The surface covered by the binder on its target, a TIGR03899 family protein from Moritella, was formed mostly by helices, with a few loop residues alongside, and it mixed nonpolar side chains with polar and charged ones. The binder was a 67-residue minibinder that met this surface chiefly through an N-terminal loop and its first two helices. All structures and binding outcomes described here were computed rather than measured.

Target sequence: MSGNNTNINKVESNILNSIQQLRKVSKDRGIDGMLTVNKHTTFEHRAIQRVNQEQIKQQQNLESIVVRANNFCDDVTSEVIDPDWLSAFMSMAKDISGPHMQTLWGKIFALELSHSGSFSVKSLRTLNQMTQREAQMFQVACNLSSQVGYDTNRKIILNCQNTNKSFLLFNKPQFKSINLGRHKLPYSSFLTLSELGLIHNNELEMVNLPRDKDLPINYGEEKLTVKVKNRSSRMKYYRFTNIGDELAKLIPHENNHEYFSELTSHLHNAFYF

Starting binder sequence: MSDRKNQFGLSTPEQDMKVYLQMVGNTDSPKDKRSIGERARDFLEDYPDDKEARELYIEIASIVLSS

Predicted starting complex, target first:
């Protein structure tokens, strides 16, 4: 037996080998019946007990989600919820046992009650399939997103340029895009989010903006009103899909100061504000 | 630090534990109280260094034991 400090710490941390973990997990789920001898139950009896325990756990999950939803509800507005949506919601939510995810699903329920149609069933399925790592990638993307103009779907702004000849002659030619990898969203993470259907996989460009019309740009709590400098002002961005924009409603914006500083620098290339 | 809101930033372990405290206070069933207490204990194991969550669990456990 090794007497080093790591063994002592592992005893305190309750670390199990794979056989012990298999037996623990199997027992907790009621599927350990053939792992021991001297059992006096049948497959049928054990199946009935497993289903009953599953239903009790599902009831607890749903009721915990409802308590959490209640904490998000206000008394001002409500809308009739689509029963088919509710059925789909419950079929996924009943198996959500982690409290953080239960809070998220509770917020979904509360928001759908306030505004019917806030979340498509596709959005629920996408959320249900996301790993913790993928959810973290999406949160970073949301923290880099802005609302631009009257398009409801969020955009991650990559650069702003002015291609006017006079502007280029008098300004240094450093109009390369913001490096999202420096802001914890490397290209591999972006591809993952695009494959999940959360962000469109192509860069888009906003051009021909009216010169005499204000353009609101909201980055979290930072609210800007900008005007194009001239007809050659343009903006490149990634646009969230409808699913991505719906799920972004669940995320409080955490401002990335370094990204916002780069964003405002780029905005000055093409806009007055 | 490791207990920050990494799941879309909606709640802390302390806030999640407060939900269990609310639930245990809303039932007179000793069986339901024990079930809630088991969920709270299992949750606390994921955040062993969170002092506030632990203090809330102790309160929950006291309620379960006194019923």
């Amino acid at each position: 037996m090794s007497g080093n400090n790591t063994n002592i710490n592992k005893v305190e941390s309750n670390i199990l080998n794979s056989i012990q973990q298999l037996r623990k997990v199997s027992k907790d789920r009621g599927i350990d019946g053939m792992l021991t001898v001297n059992k006096h139950t049948t497959f049928e009896h054990r199946a009935i007990q497993r289903v009953n325990q599953e239903q009790i756990k599902q009831q607890q999950n749903l009721e915990s989600i409802v308590v959490r939803a209640n904490n998000f509800c206000d008394d001002v507005t409500s809308e009739v919820i689509d029963p088919d949506w509710l059925s789909a919601f419950m079929s996924m939510a009943k198996d959500i046992s982690g409290p953080h995810m239960q809070t998220l699903w509770g917020k979904i329920f509360a928001l759908e009650l306030s505004h019917s149609g806030s979340f498509s069933v596709k959005s629920l399925r996408t959320l249900n399939q996301m790993t913790q790592r993928e959810a973290q990638m999406f949160q970073v993307a949301c923290n880099l997103s802005s609302q631009v103009g009257y398009d409801t779907n969020r955009k991650i702004i990559l650069n702003c340029q002015n291609t006017n000849k006079s502007f280029l002659l008098f300004n240094k030619p450093q109009f390369k895009s913001i490096n999202l990898g420096r802001h914890k969203l490397p290209y591999s993470s972006f591809l993952t989010l695009s494959e999940l259907g959360l962000i469109h996989n192509n860069e888009l460009e906003m051009v021909n903006l009216p010169r005499d019309k204000d353009l609101p740009i909201n980055y979290g709590e930072e609210k800007l009103t900008v005007k194009v400098k001239n007809r050659s002002s343009r903006m490149k961005y990634y646009r969230f899909t409808n699913i991505g924009d719906e799920l972004a409603k669940l995320i409080p914006h955490e401002n990335n100061h370094e990204y916002f500083s780069e964003l405002t620098s780029h905005l000055h290339n093409a806009f007055y504000f | 630090m490791s207990d920050r809101k990494n799941q879309f930033g909606l709640s802390t372990p302390e806030q999640d534990m407060k939900v269990y405290l609310q639930m245990v206070g809303n039932t007179d069933s000793p069986k339901d109280k024990r079930s809630i207490g088991e969920r709270a204990r299992d949750f606390l194991e994921d955040y062993p260094d969170d002092k506030e969550a632990r203090e809330l669990y102790i309160e929950i456990a006291s309620i379960v034991l006194s019923s």

The first variant changed F to S at position 8, and the predicted interface was less stable than that of the starting design. In the binder's loop, F8 had rested against target residues L104, L127, A135 and I251. The serine variant could not be placed reliably on the target, so its contacts were unknown, but a small polar side chain presumably could not replace the ring on this nonpolar patch.

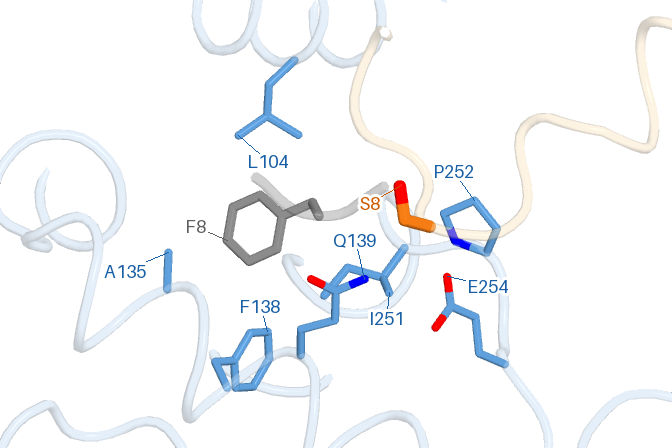
F to S at position 8, overlaid on the earlier pose, with the old side chain gray, the new one orange and target residues including L104, A135 and I251 blue. Dashes in these pictures mark polar contacts in a single prediction; some don't hold up in repeat predictions, and the text doesn't count them.

When E to R at position 55 was tried, modelled binding held about steady. This position in the binder's third helix made no lasting contact with the target with either charge, and the starting design remained the running best.

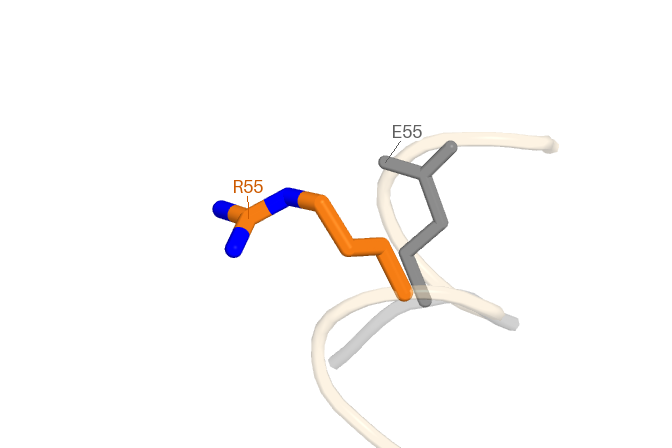
E to R at position 55, with no target residue near enough to draw.

With Q to W at position 7, the binder's predicted affinity rose sharply. The loop glutamine had lain against target H100 and Q132, whereas tryptophan spread across M101, L127, M130, T131, Q132 and A135. The gain probably came from placing a hydrophobic side chain on a largely nonpolar surface. Elsewhere, binder F8 reached target Q139 and binder S11 reached target T103, while binder R39 lost its hydrogen bond to the backbone of target K57. This variant became the running best.

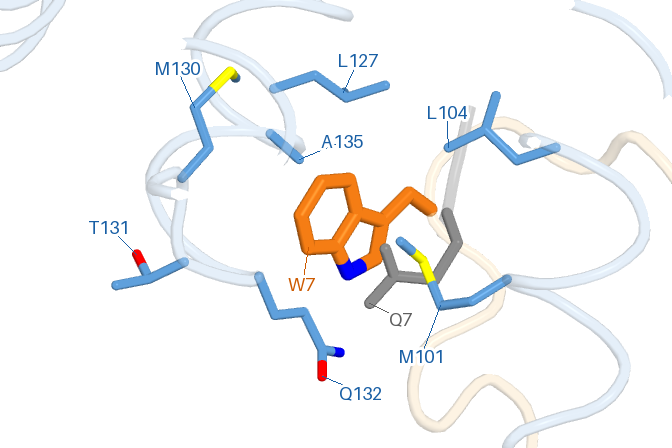
Q to W at position 7, with target M101, L127, M130, Q132 and A135.

The interface after F to V at position 43 was computed to be less stable. From the binder's second helix, phenylalanine had touched target P99 and H100, but valine reached only P99. Binder W7 also lost target L127 and M130, and binder F8 lost Q139, although binder S11 gained hydrogen bonds. A short, beta-branched side chain may have suited this helical site poorly, and the mutation was dropped.

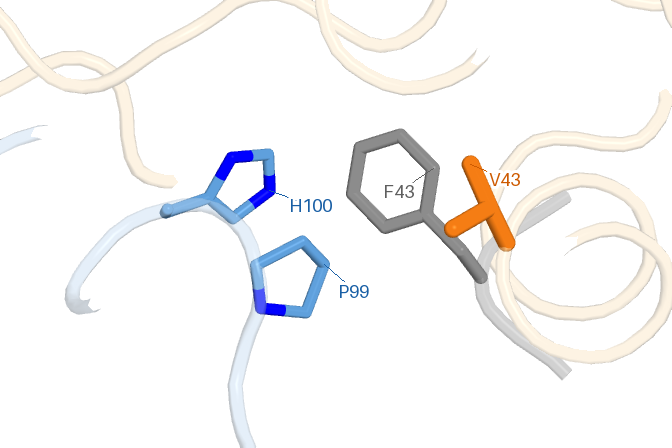
F to V at position 43, with target P99 and H100.

Trying K to Y at position 5 left predicted binding about where it was. This loop residue exchanged a contact with target M101 for a backbone hydrogen bond to target Q132, while binder Y47 ceased to lean on target H100. The changes may have offset one another, and lysine was retained.

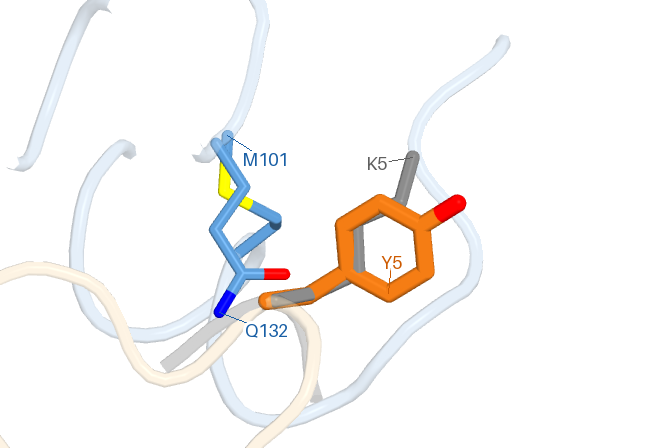
K to Y at position 5, with target M101 and Q132.

A binder carrying D to E at position 16 was expected to have higher affinity. In the first helix, aspartate had formed a salt bridge with target R68, touched P99 and hydrogen-bonded to H100 and T103. Glutamate kept these partners but lay against H100 instead of hydrogen-bonding to it. Its extra methylene may have added packing while letting the carboxylate meet R68 and T103 more comfortably. The mutation joined W7 in the running best.

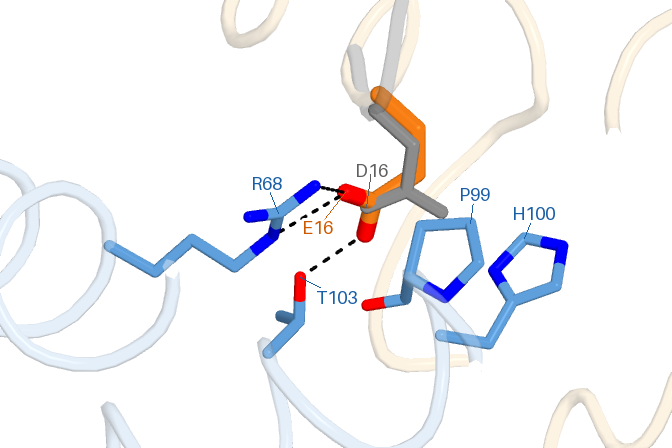
D to E at position 16, with target R68, P99, H100 and T103.

After W to L at position 7, the modelled interface was about as stable as before. Leucine kept target M101, Q132 and A135 and added L104, but gave up L127, M130 and T131. Nearby, binder F8 took up target L127 and binder K5 and N6 gained hydrogen bonds, while binder L10 lost target K107 and P252. Hydrophobic character thus seemed to matter more here than the indole ring itself. The running best kept tryptophan.

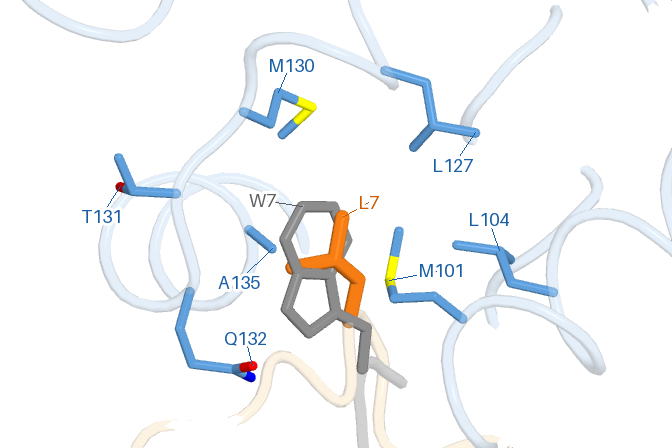
W to L at position 7, with target M101, L104, L127, Q132 and A135.

When F to M at position 43 was tested, computed binding held roughly level, and phenylalanine stayed. Like valine, methionine touched target P99 but not H100, so losing that contact could not alone explain the valine result. A longer, flexible side chain that favors helices may have fitted better, and a new hydrogen bond from binder S35 to target Q60 may have helped.

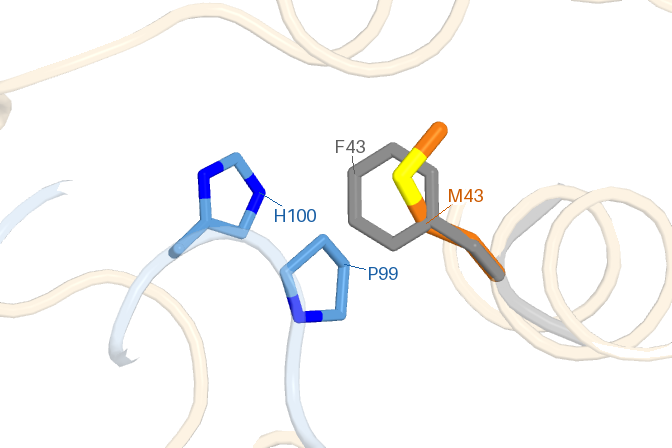
F to M at position 43, with target P99 and H100.

With E to Q at position 45, predicted affinity was essentially unchanged. Neither side chain engaged the target consistently from this site in the second helix. The hydrogen bond between binder S35 and target Q60 appeared again without evident benefit, and the mutation was not carried forward.

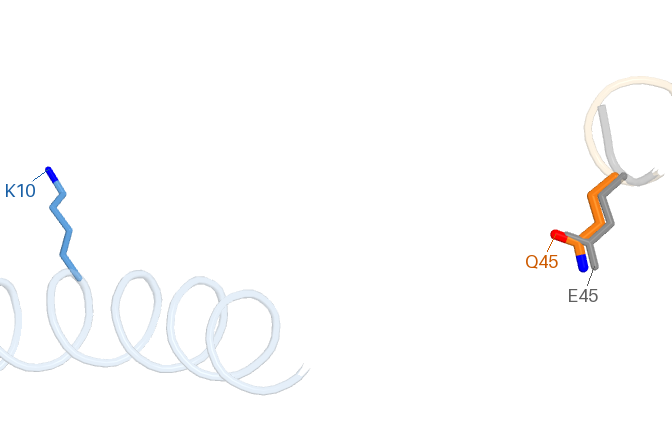
E to Q at position 45, with target K10.

The interface after L to D at position 10 was predicted to be far less stable. The loop leucine had nestled among target L104, K107 and P252, whereas aspartate only grazed L104, and binder F8 lost target Q139. No salt bridge with K107 formed, which suggested that this site called for nonpolar packing despite the nearby positive charge. Leucine was kept.

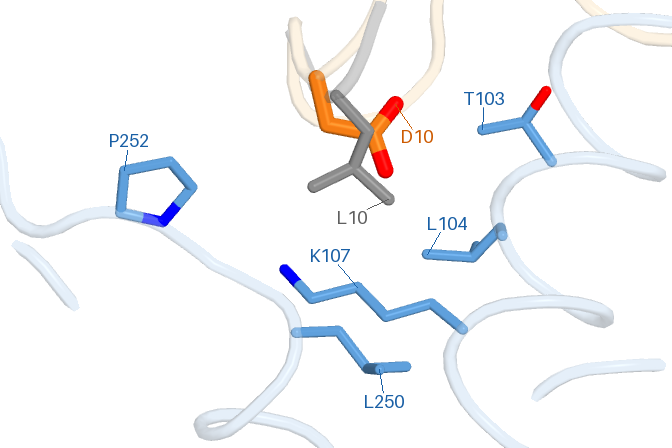
L to D at position 10, with target L104, K107 and P252.

Testing R to G at position 4 made little difference to modelled binding. The loop arginine had only brushed target H100, so there was probably little to lose. Glycine made a backbone hydrogen bond to target Q132, and binder S35 again bonded to target Q60, but the running best stood.

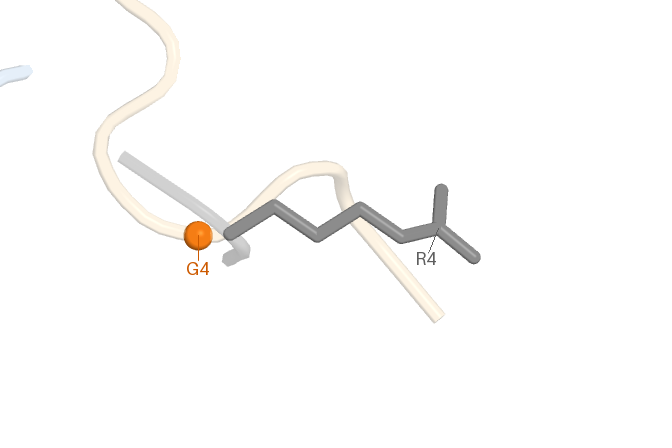
R to G at position 4, with no target residue near enough to draw.

For a binder bearing E to L at position 16, expected affinity fell steeply. Leucine still lay against target P99 and H100, but could form neither the salt bridge with R68 nor the hydrogen bond to T103, and binder L10 lost target P252. The polar interactions of the carboxylate therefore appeared to be the main contribution of this position, and glutamate was retained.

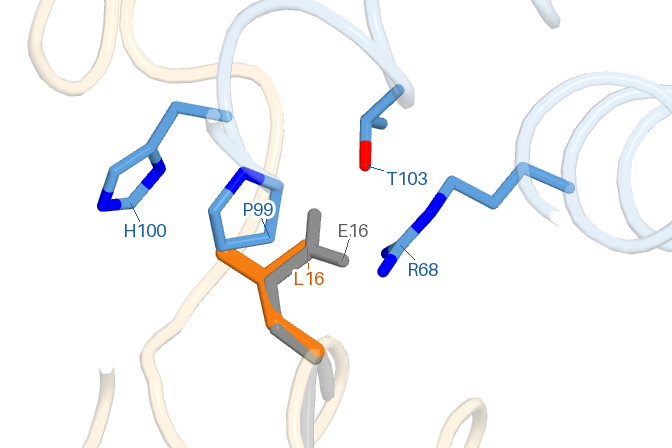
E to L at position 16, with target R68, P99, H100 and T103.

Following E to D at position 45, the computed interface was about as stable as that of the running best, which stayed in place. Aspartate, like glutamate and glutamine, found no persistent partner on the target, which probably explained the tolerance of this helical position.

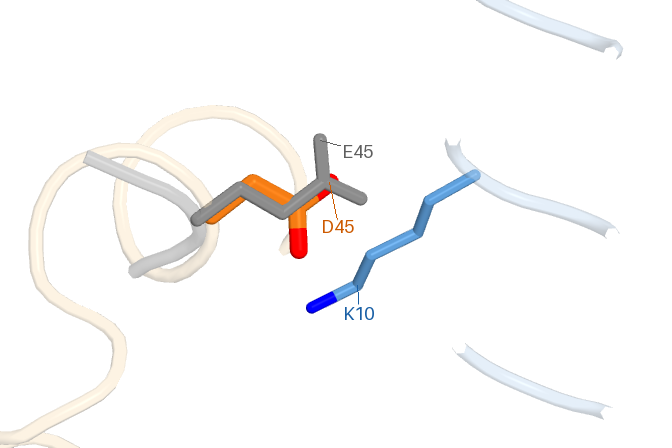
E to D at position 45, with target K10.

When N to H at position 6 was tried, predicted binding dropped. The loop asparagine had both hydrogen-bonded to target H100 and rested against it, while histidine held no stable contact with the target. The bulkier ring probably could not reproduce the geometry of the small amide, and asparagine was kept.

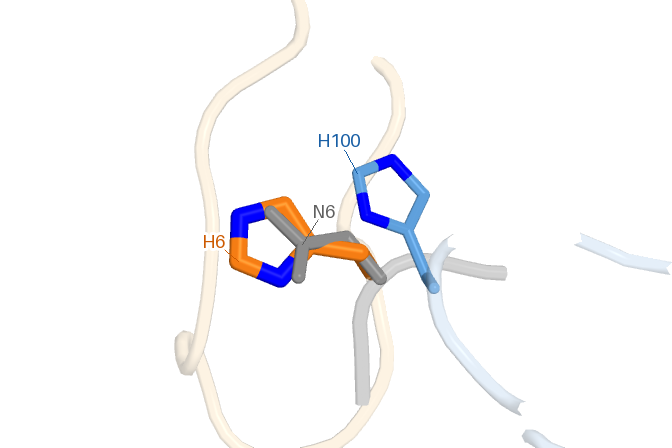
N to H at position 6, with target H100.

With L to E at position 10, the binder's modelled affinity was far lower. Glutamate left the site formed by target L104, K107 and P252 and lay against H100 instead. Contacts shifted along the loop: binder F8 gained target L127, M130 and F138 but lost Q139, binder W7 lost target M130, and binder N6 no longer rested on target H100. Together with the aspartate variant, this suggested that the site accommodated a carboxylate poorly at either length.

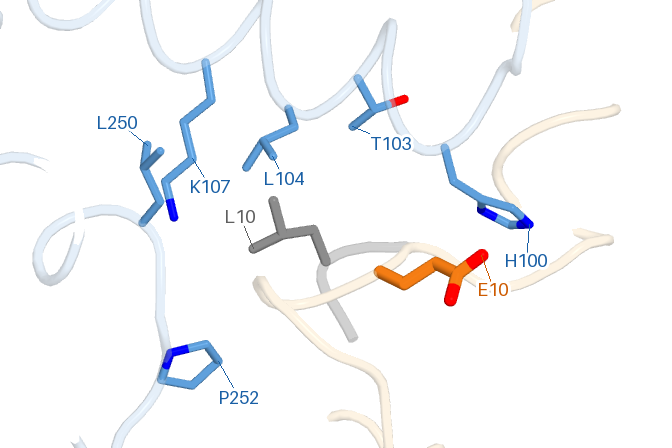
L to E at position 10, with target H100, L104, K107 and P252.

The best design overall combined Q to W at position 7 with D to E at position 16. It was predicted to bind far better than the starting design, and its interface was modelled with confidence.

Final binder sequence: MSDRKNWFGLSTPEQEMKVYLQMVGNTDSPKDKRSIGERARDFLEDYPDDKEARELYIEIASIVLSS

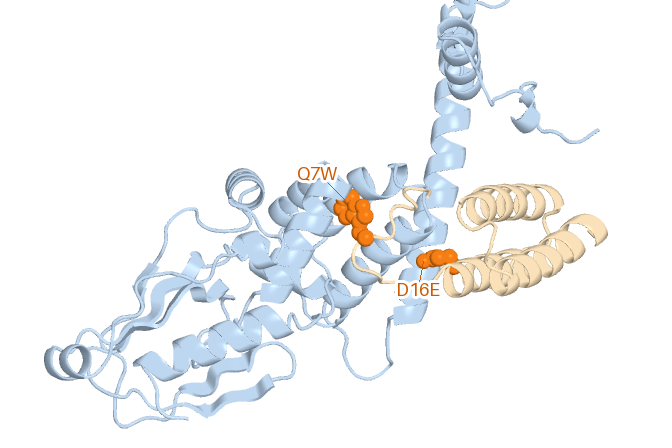
The final complex, with the target pale blue, the binder pale orange and the mutated side chains W7 and E16 as orange spheres.

Taken together, the predictions favored a binder whose loop laid hydrophobic side chains on the target's nonpolar surface. This meant tryptophan or leucine at position 7 against target M101 and A135, phenylalanine at position 8 against L104, A135 and I251, and leucine at position 10 among L104, K107 and P252. In the first helix they favored an acid at position 16, glutamate over aspartate, paired with target R68 and T103. Around target P99 and H100 they preferred a hydrogen-bonding asparagine at position 6 and a large nonpolar residue, phenylalanine or methionine, at position 43.

The predictions disfavored most strongly an acid at position 10 or a nonpolar replacement for the acid at position 16, and they also weighed against serine at position 8, histidine at position 6 and valine at position 43. The mutations tried at binder positions 4, 5, 45 and 55, which touched the target lightly or had no lasting contact with it, made little predicted difference.